Tuning a nanobody against a YdeI/OmpD-associated family protein

The target is a YdeI/OmpD-associated family protein from Actinomycetes, possibly one domain of it.

Target sequence: VAVARESGMWTLMDDVEDCVVPDDLAAAFDRFPGARDHWESWSASAQKLILTWIVLAKRPETRATRVTTTAEKAARGEKSQ

Starting nanobody, numbered sequentially along the chain: QVQLAESGGGLVQPGGSLRLSCSASGGSFELLSMGWYRQAPGKQRELVASIFLFLESFTNYADSVKGRFTISRDNVEKRVYLEMNNLKPEDTAVYYCNAIDGAGDYWGQGTQVTVSS

This is the structural model for those sequences.
């Protein structure tokens, strides 16, 4: 059990380090036109930060909110200052 | 490019307090995160505290500073503070402000904090 949980967490953190977009976020990008293209224009550091934030959600509803917020914000693009 | 300006470091006795400040200017992208890292002599740079600025505030602290340090943001200015209370000699380090936006991550020049009797 501990080994399986650690292996699963290890894989999740490896995916974050590689900026792998999880399936739920990918689906959210499809719902917000332009979101994927803007996301892909962001730095690896920015993508990792947001993916970590999503992965740290303990409850499914919190994760769903973070995923939707990310896609919506990406679709609106970046604003300076 | 985002430019970071740090202030507030210094020499303080054990048990004392300091407040660090960091302001961000420039850049074309929305800031996603700001925070503080520290590096003691002979050690690797380590996270002290960070605050996520993207839509929902979220703070993260190193275990060694929980309950003693508080990160906060100015609602009006692009500025964060680190309130450091009950300082210990092991908190002695150069403290670096860090910021992340869509273009990359940015670092300040660092401010020395020395906790010594």
């Amino acid at each position: 059990v501990a080994v399986a949980r650690e292996s699963g967490m290890w894989t999740l953190m490896d995916d974050v380090e590689d900026c792998v977009v999880p399936d739920d976020l990918a689906a959210a990008f499809d719902r917000f036109p332009g979101a994927r293209d803007h996301w892909e224009s962001w730095s690896a550091s920015a993508q990792k930060l947001i993916l970590t934030w999503i992965v740290l959600a303990k409850r499914p509803e919190t994760r769903a909110t973070r995923v939707t917020t990310t896609a919506e914000k990406a679709a609106r693009g970046e604003k300076s200052q | 490019q985002v430019q970071l300006a740090e202030s507030g470091g210094g020499l303080v006795q054990p048990g004392g307090s300091l407040r660090l400040s960091c302001s961000a200017s420039g850049g074309s992208f929305e800031l996603l995160s700001m925070g503080w890292y520290r590096q003691a002599p002979g050690k690797q740079r380590e996270l002290v505290a960070s605050i996520f600025l993207f839509l929902e505030s979220f703070t993260n602290y190193a275990d060694s500073v929980k309950g003693r340090f508080t990160i906060s943001r100015d609602n009006v200015e692009k500025r964060v503070y680190l309130e450091m209370n009950n300082l210990k000699p092991e908190d002695t380090a150069v403290y670096y402000c860090n910021a992340i936006d869509g273009a990359g991550d940015y670092w300040g020049q660092g401010t020395q904090v020395t906790v010594s009797s």

All structures and binding outcomes here are computational predictions, and none has been measured.

Q: The starting nanobody has no reliable modelled pose, so its contacts are unknown. Is there any binding benefit from arginine in place of Glu30 in CDR1 and proline in place of Gly102 in CDR3?

A: Yes, a predicted benefit, and this mutant becomes the parent, the design to build on. Pro102 rests on the target's Trp42 and forms a backbone hydrogen bond with Ser43. Proline may stiffen the loop, while Arg30 sits near the target's like-charged Lys73. Neither change can be credited separately.

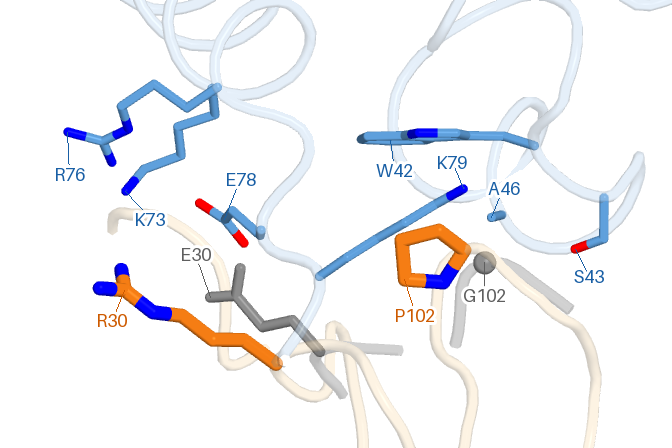
Pro102 and Arg30 near the target's Trp42, Ser43 and Lys73, with old side chains gray, new ones orange and target residues blue. These views use one predicted model apiece and draw its polar contacts as dashes; the description keeps to bonds found in a majority of the models.

Q: Put isoleucine in place of Leu32, which contacts the target's Trp42, Ala46 and Leu49. In CDR2, put threonine in place of Ser57 and isoleucine in place of Phe58, neither a steady contact. Does predicted binding match, exceed or fall short of the parent's?

A: It far exceeds it, making this the new parent. Ile32 meets the target's Ala46, Leu49 and Ile50, and its branched shape may suit that nonpolar helix face. Ile58 grazes the target's Trp53 and Arg66, while Thr57 makes no lasting contact. The binder's Ser28 and Phe54 gain backbone hydrogen bonds to the target's Ser80 and Lys73, respectively.

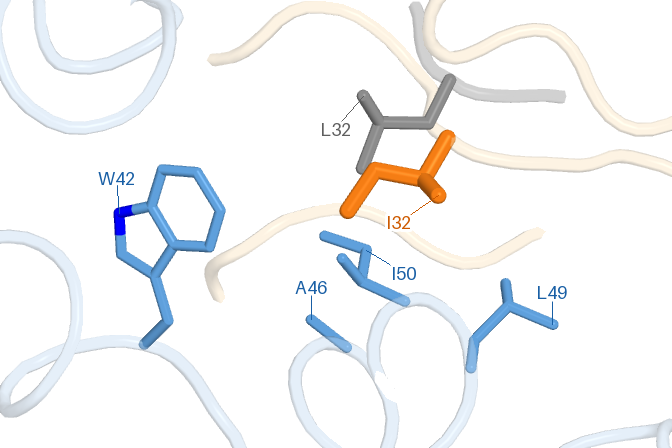
Isoleucine in place of Leu32, beside the target's Trp42, Ala46, Leu49 and Ile50.

Q: The binder's Ser33 brushes the target's Leu49, and Ile100 lies against Ser45, Ala46 and Leu49. Its Phe54 nestles among the target's Trp42, Ile50, Trp53, Thr70, Lys73 and Glu78. Is it deleterious to have asparagine in place of Ser33, leucine in place of Phe54 and phenylalanine in place of Ile100?

A: Yes, severely so in the prediction, which yields no credible pose. Leucine may underfill the Phe54 pocket, though either other change could contribute.

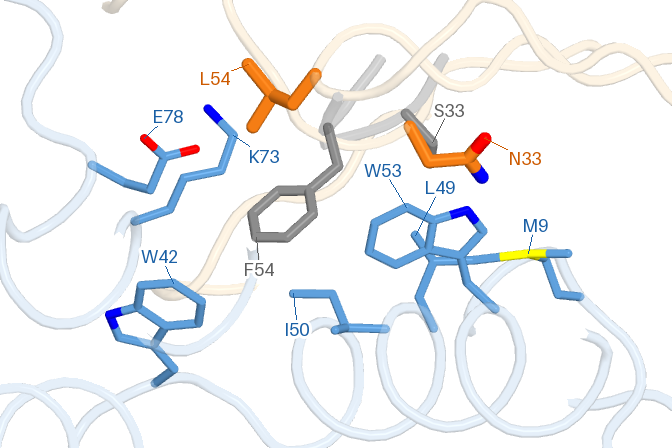
Leu54 and Asn33 overlaid on the parent's pose, near the target's Trp42, Leu49 and Trp53.

Q: Is there any gain from serine in place of Phe29, phenylalanine in place of Ile58 and asparagine in place of Pro102? The old residues respectively lean on the target's Lys79, graze Trp53 and Arg66, and engage Trp42 and Ser43.

A: None. The set is a large predicted liability and leaves the pose uncertain. Small polar side chains at 29 and 102 plausibly give up useful packing.

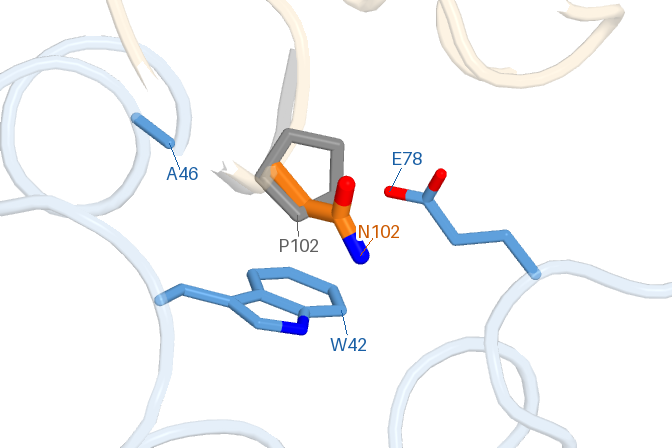
Asparagine in place of Pro102, with the target's Trp42, Ala46 and Glu78.

Q: The binder's Phe52 packs against the target's Leu49 and Trp53. With isoleucine in place of Phe52, does the mutant retain, exceed or fall short of the parent's binding?

A: It is predicted to fall far short, with no dependable pose. This lone change shows that being hydrophobic is not enough here. A flat ring probably covers these residues better than a short, branched chain.

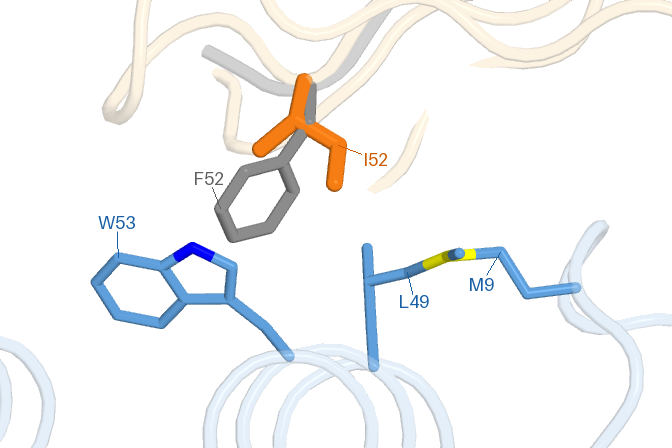
Isoleucine in place of Phe52, overlaid on the parent's pose beside the target's Leu49 and Trp53.

Q: The binder's Arg30 packs against the target's Glu78 and shares a backbone hydrogen bond with it, while Asp101 skims Ser43 and Ala46. Is binding harmed by asparagine in place of Arg30 and glutamine in place of Asp101?

A: Yes, predicted binding drops sharply. Gln101 keeps the light contacts, but Asn30 has no steady partner, and the binder's Ser28 and Phe29 release the target's Ser80 and Lys79. Arginine may help hold CDR1 along this target loop.

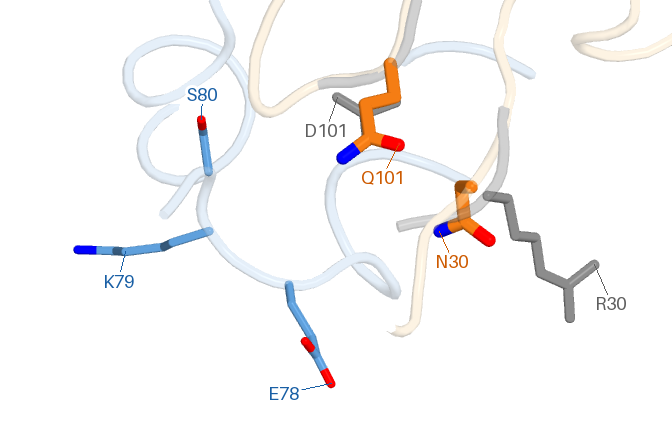
The mutant with Asn30 and Gln101, shown at the target's Glu78, Lys79 and Ser80.

Q: Is there any benefit from glycine in place of Arg30, the partner of the target's Glu78, with glutamate in place of Asp105, which brushes the target's Ser45?

A: None; the pair is a major predicted liability. Glu105 still brushes Ser45, but Gly30 loses Glu78, and the binder's Phe29 and Phe54 lose their packing on the target's Lys79 and Glu78. Glycine could still form a backbone bond, so the arginine side chain probably helps position the loop.

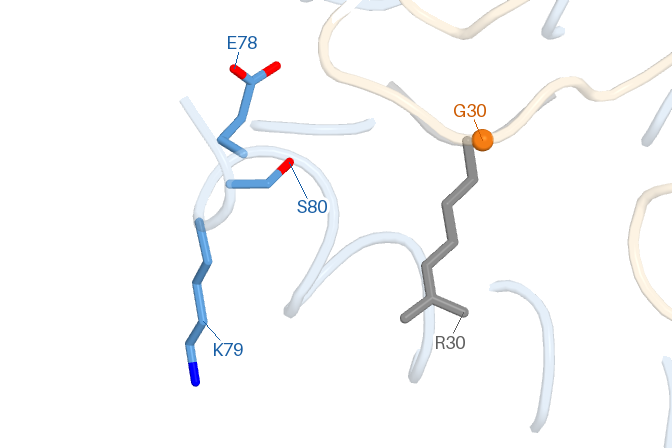
Glycine in place of Arg30, beside the target's Glu78, Lys79 and Ser80.

Q: Take histidine in place of Phe29, alanine in place of Pro102 and valine in place of Ala103. The old residues respectively contact the target's Lys79, engage Trp42 and Ser43, and graze Ser43. How does binding compare with the parent's?

A: It is roughly retained in the prediction, and the parent stays. His29 packs on the target's Glu78 and Lys79 and gains a backbone hydrogen bond to Ser80. Ala102 still engages Trp42 and Ser43, and Val103 grazes Ser43. The binder's Ser28 loses one bond and Phe54 leaves the target's Trp42, so gains and losses may cancel.

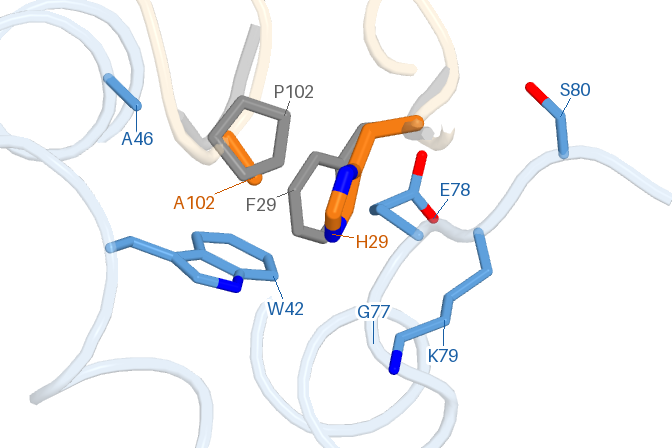
His29 and Ala102 with the target's Trp42, Glu78, Lys79 and Ser80.

Q: Is it deleterious to put tryptophan in place of Phe54, glutamine in place of Glu56 and leucine in place of Ile100? Phe54 fills its pocket, Glu56 forms a salt bridge with the target's Arg66, and Ile100 contacts the target's Ser45, Ala46 and Leu49.

A: Yes, heavily, according to a prediction that finds no reliable pose. Tryptophan may crowd the pocket, and neutral glutamine cannot form the salt bridge, but the causes cannot be separated.

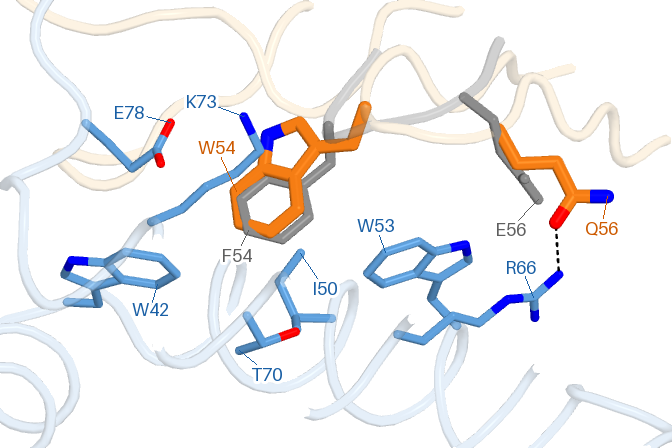
Trp54 and Gln56 among the target's Trp42, Trp53, Arg66 and Lys73.

Q: Does anything come of lysine in place of Arg30, leucine in place of Phe52 and glycine in place of Asp101? The old residues respectively hold the target's Glu78, cover Leu49 and Trp53, and skim Ser43 and Ala46.

A: A large predicted loss, with no trustworthy pose. Removing the ring at 52 may be enough to explain it, so lysine's adequacy at 30 remains unknown.

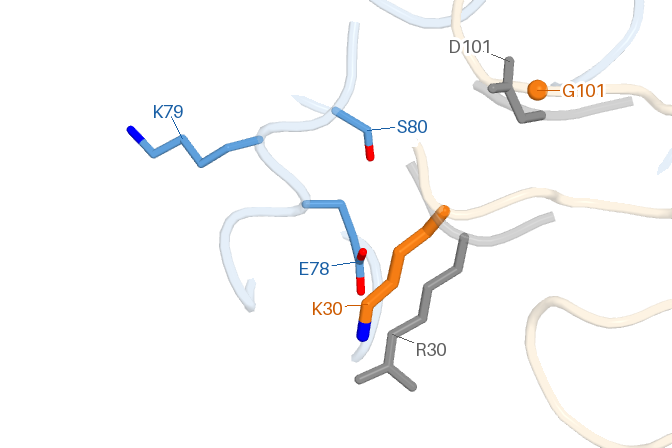
The mutant with Lys30 and Gly101, shown at the target's Glu78, Lys79 and Ser80.

Q: The binder's Ser28 makes two hydrogen bonds with the target's Ser80, and Phe52 covers Leu49 and Trp53. With aspartate in place of Ser28 and methionine in place of Phe52, is the parent's binding retained, exceeded or missed?

A: It is missed by far in the prediction. Asp28 keeps only the bond between backbones, and the binder's Phe54 loses the target's Glu78. Met52 touches the same residues as phenylalanine, perhaps less snugly. These modest shifts do not fully explain the drop.

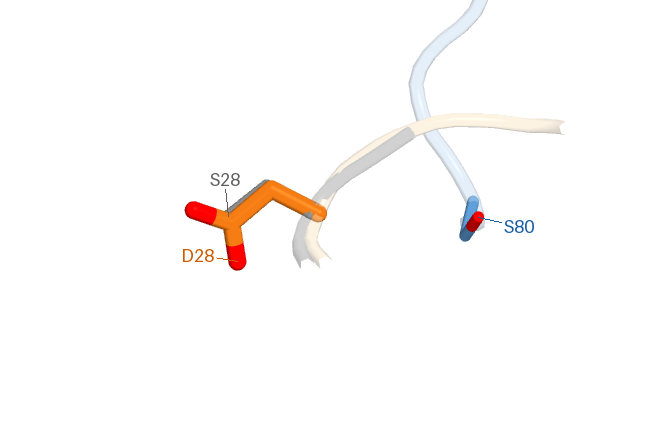
Aspartate in place of Ser28, beside the target's Ser80.

Q: The binder's Gly27 and Ser33 lightly touch the target's Ser80 and Leu49, respectively, while Phe54 occupies its pocket. Does it hurt to have alanine in place of both Gly27 and Ser33, and isoleucine in place of Phe54?

A: Yes, the predicted harm is large and the pose uncertain. Smaller and larger replacements at 54 have both fared poorly, suggesting a close fit for phenylalanine, though always alongside other changes.

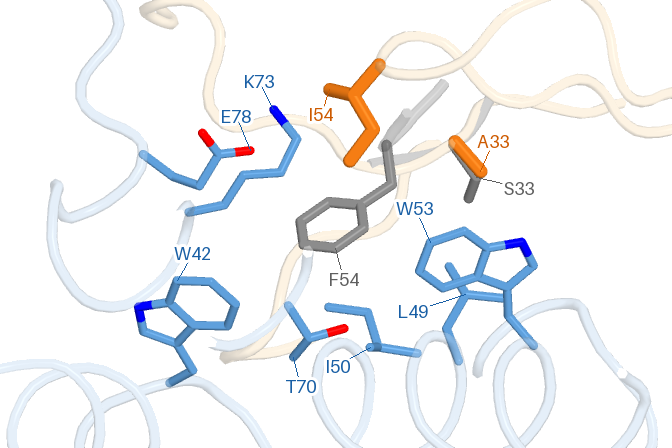
Ile54 and Ala33 overlaid on the parent's pose, near the target's Trp42, Leu49 and Trp53.

Q: Is there any benefit from tryptophan in place of Phe29, threonine in place of Gly104 and leucine in place of Asp105? Phe29 leans on the target's Lys79, and the others graze the target's Ser43 and Ser45, respectively.

A: None. They are a serious predicted liability, and no convincing pose emerges. All three add bulk, which may crowd the interface.

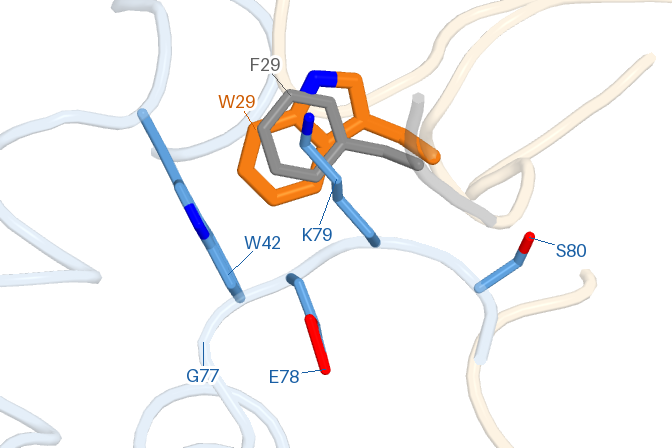
Tryptophan in place of Phe29, near the target's Glu78, Lys79 and Ser80.

Q: The binder's Asp105 only skims the target's Ser45. With arginine in place of Asp105, does the mutant retain, exceed or fall short of the parent's binding?

A: It falls far short in the prediction and has no settled pose. The slight original contact does not explain this, though arginine's length or positive charge may be to blame.

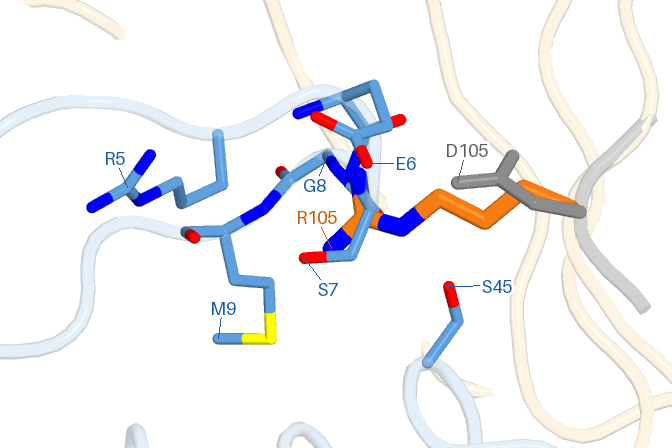
Arginine in place of Asp105, overlaid on the parent's pose near the target's Arg5, Met9 and Ser45.

Q: Leu55 in CDR2 packs against the target's Trp53 and Thr69. Is alanine in place of Leu55 deleterious?

A: No; it is predicted to be highly advantageous, and this mutant becomes the parent. Ala55 keeps Trp53 and gives up Thr69, while the binder's Glu56 gains a hydrogen bond to Trp53. The smaller side chain probably lets CDR2 settle more favorably against the target.

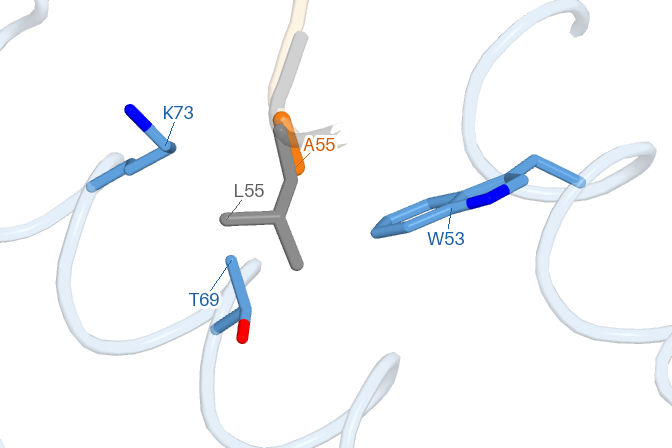
Alanine in place of Leu55, beside the target's Trp53, Thr69 and Lys73.

Q: Is there any gain from leucine in place of Ile32, phenylalanine in place of Ala55 and alanine in place of Pro102? Ile32 contacts the target's Ala46, Leu49 and Ile50, Ala55 its Trp53, and Pro102 its Trp42 and Ser43.

A: None; predicted binding is weaker. Leu32 keeps only Ala46, while Ala102 keeps its partners. Phe55 reaches the target's Thr69, but the bond from the binder's Glu56 to Trp53 disappears, again suggesting that bulk at 55 interferes. The binder's Arg30 and Phe54 also lose some packing.

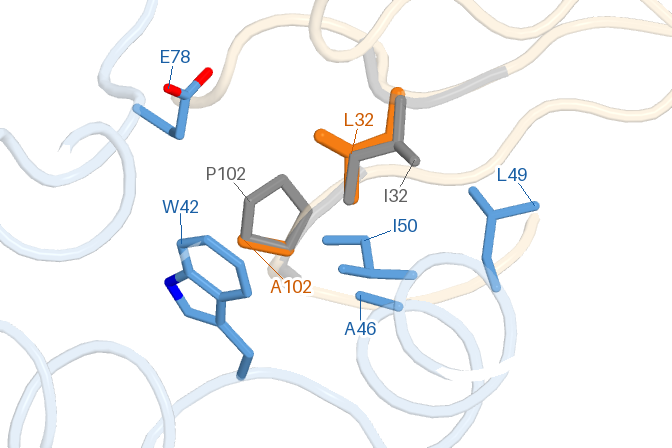
Ala102 and Leu32 with the target's Trp42, Ala46, Leu49 and Ile50.

Q: In the current parent, Asp105 hydrogen-bonds to the target's Ser45. With asparagine in place of Asp105, is binding retained, improved or reduced?

A: It is predicted to be about the same, so the parent stays. Asn105 keeps the bond and packs against Ser45. A short polar side chain seems sufficient, without a negative charge.

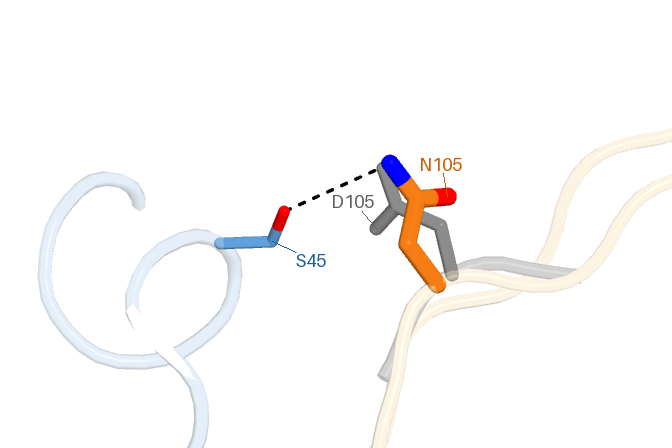
Asparagine in place of Asp105, beside the target's Ser45.

The best design carries Arg30, Ile32, Ala55, Thr57, Ile58 and Pro102. It has a confidently modelled interface and is predicted to bind far better than the starting nanobody.

Final sequence: QVQLAESGGGLVQPGGSLRLSCSASGGSFRLISMGWYRQAPGKQRELVASIFLFAETITNYADSVKGRFTISRDNVEKRVYLEMNNLKPEDTAVYYCNAIDPAGDYWGQGTQVTVSS

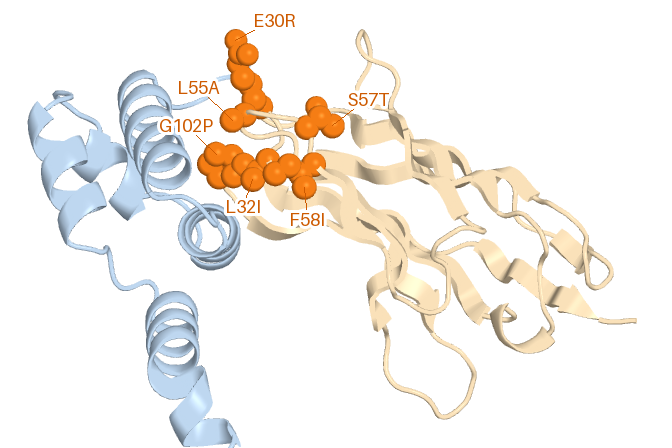
The final complex, with the target pale blue, the binder pale orange and side chains that differ from the start as orange spheres.

The predictions favor a nonpolar core on the binder: phenylalanine at 52 over the target's Leu49 and Trp53, phenylalanine at 54 in the pocket by Trp42 and Ile50, and isoleucines at 32 and 100 against Ala46 and Leu49. They also favor a small residue at 55, beside a Glu56 that engages the target's Trp53 and Arg66.

Around that core, they favor Ser28, a modest ring at 29 and Arg30 along the target's Glu78 to Ser80 loop, proline or perhaps alanine at 102 against its Trp42, and aspartate or asparagine at 105 by its Ser45. The clearest things to avoid, each tested alone, are isoleucine at 52, leucine at 55 and arginine at 105. Replacing Arg30 or Phe54 also looks costly, though that evidence comes only from combined changes.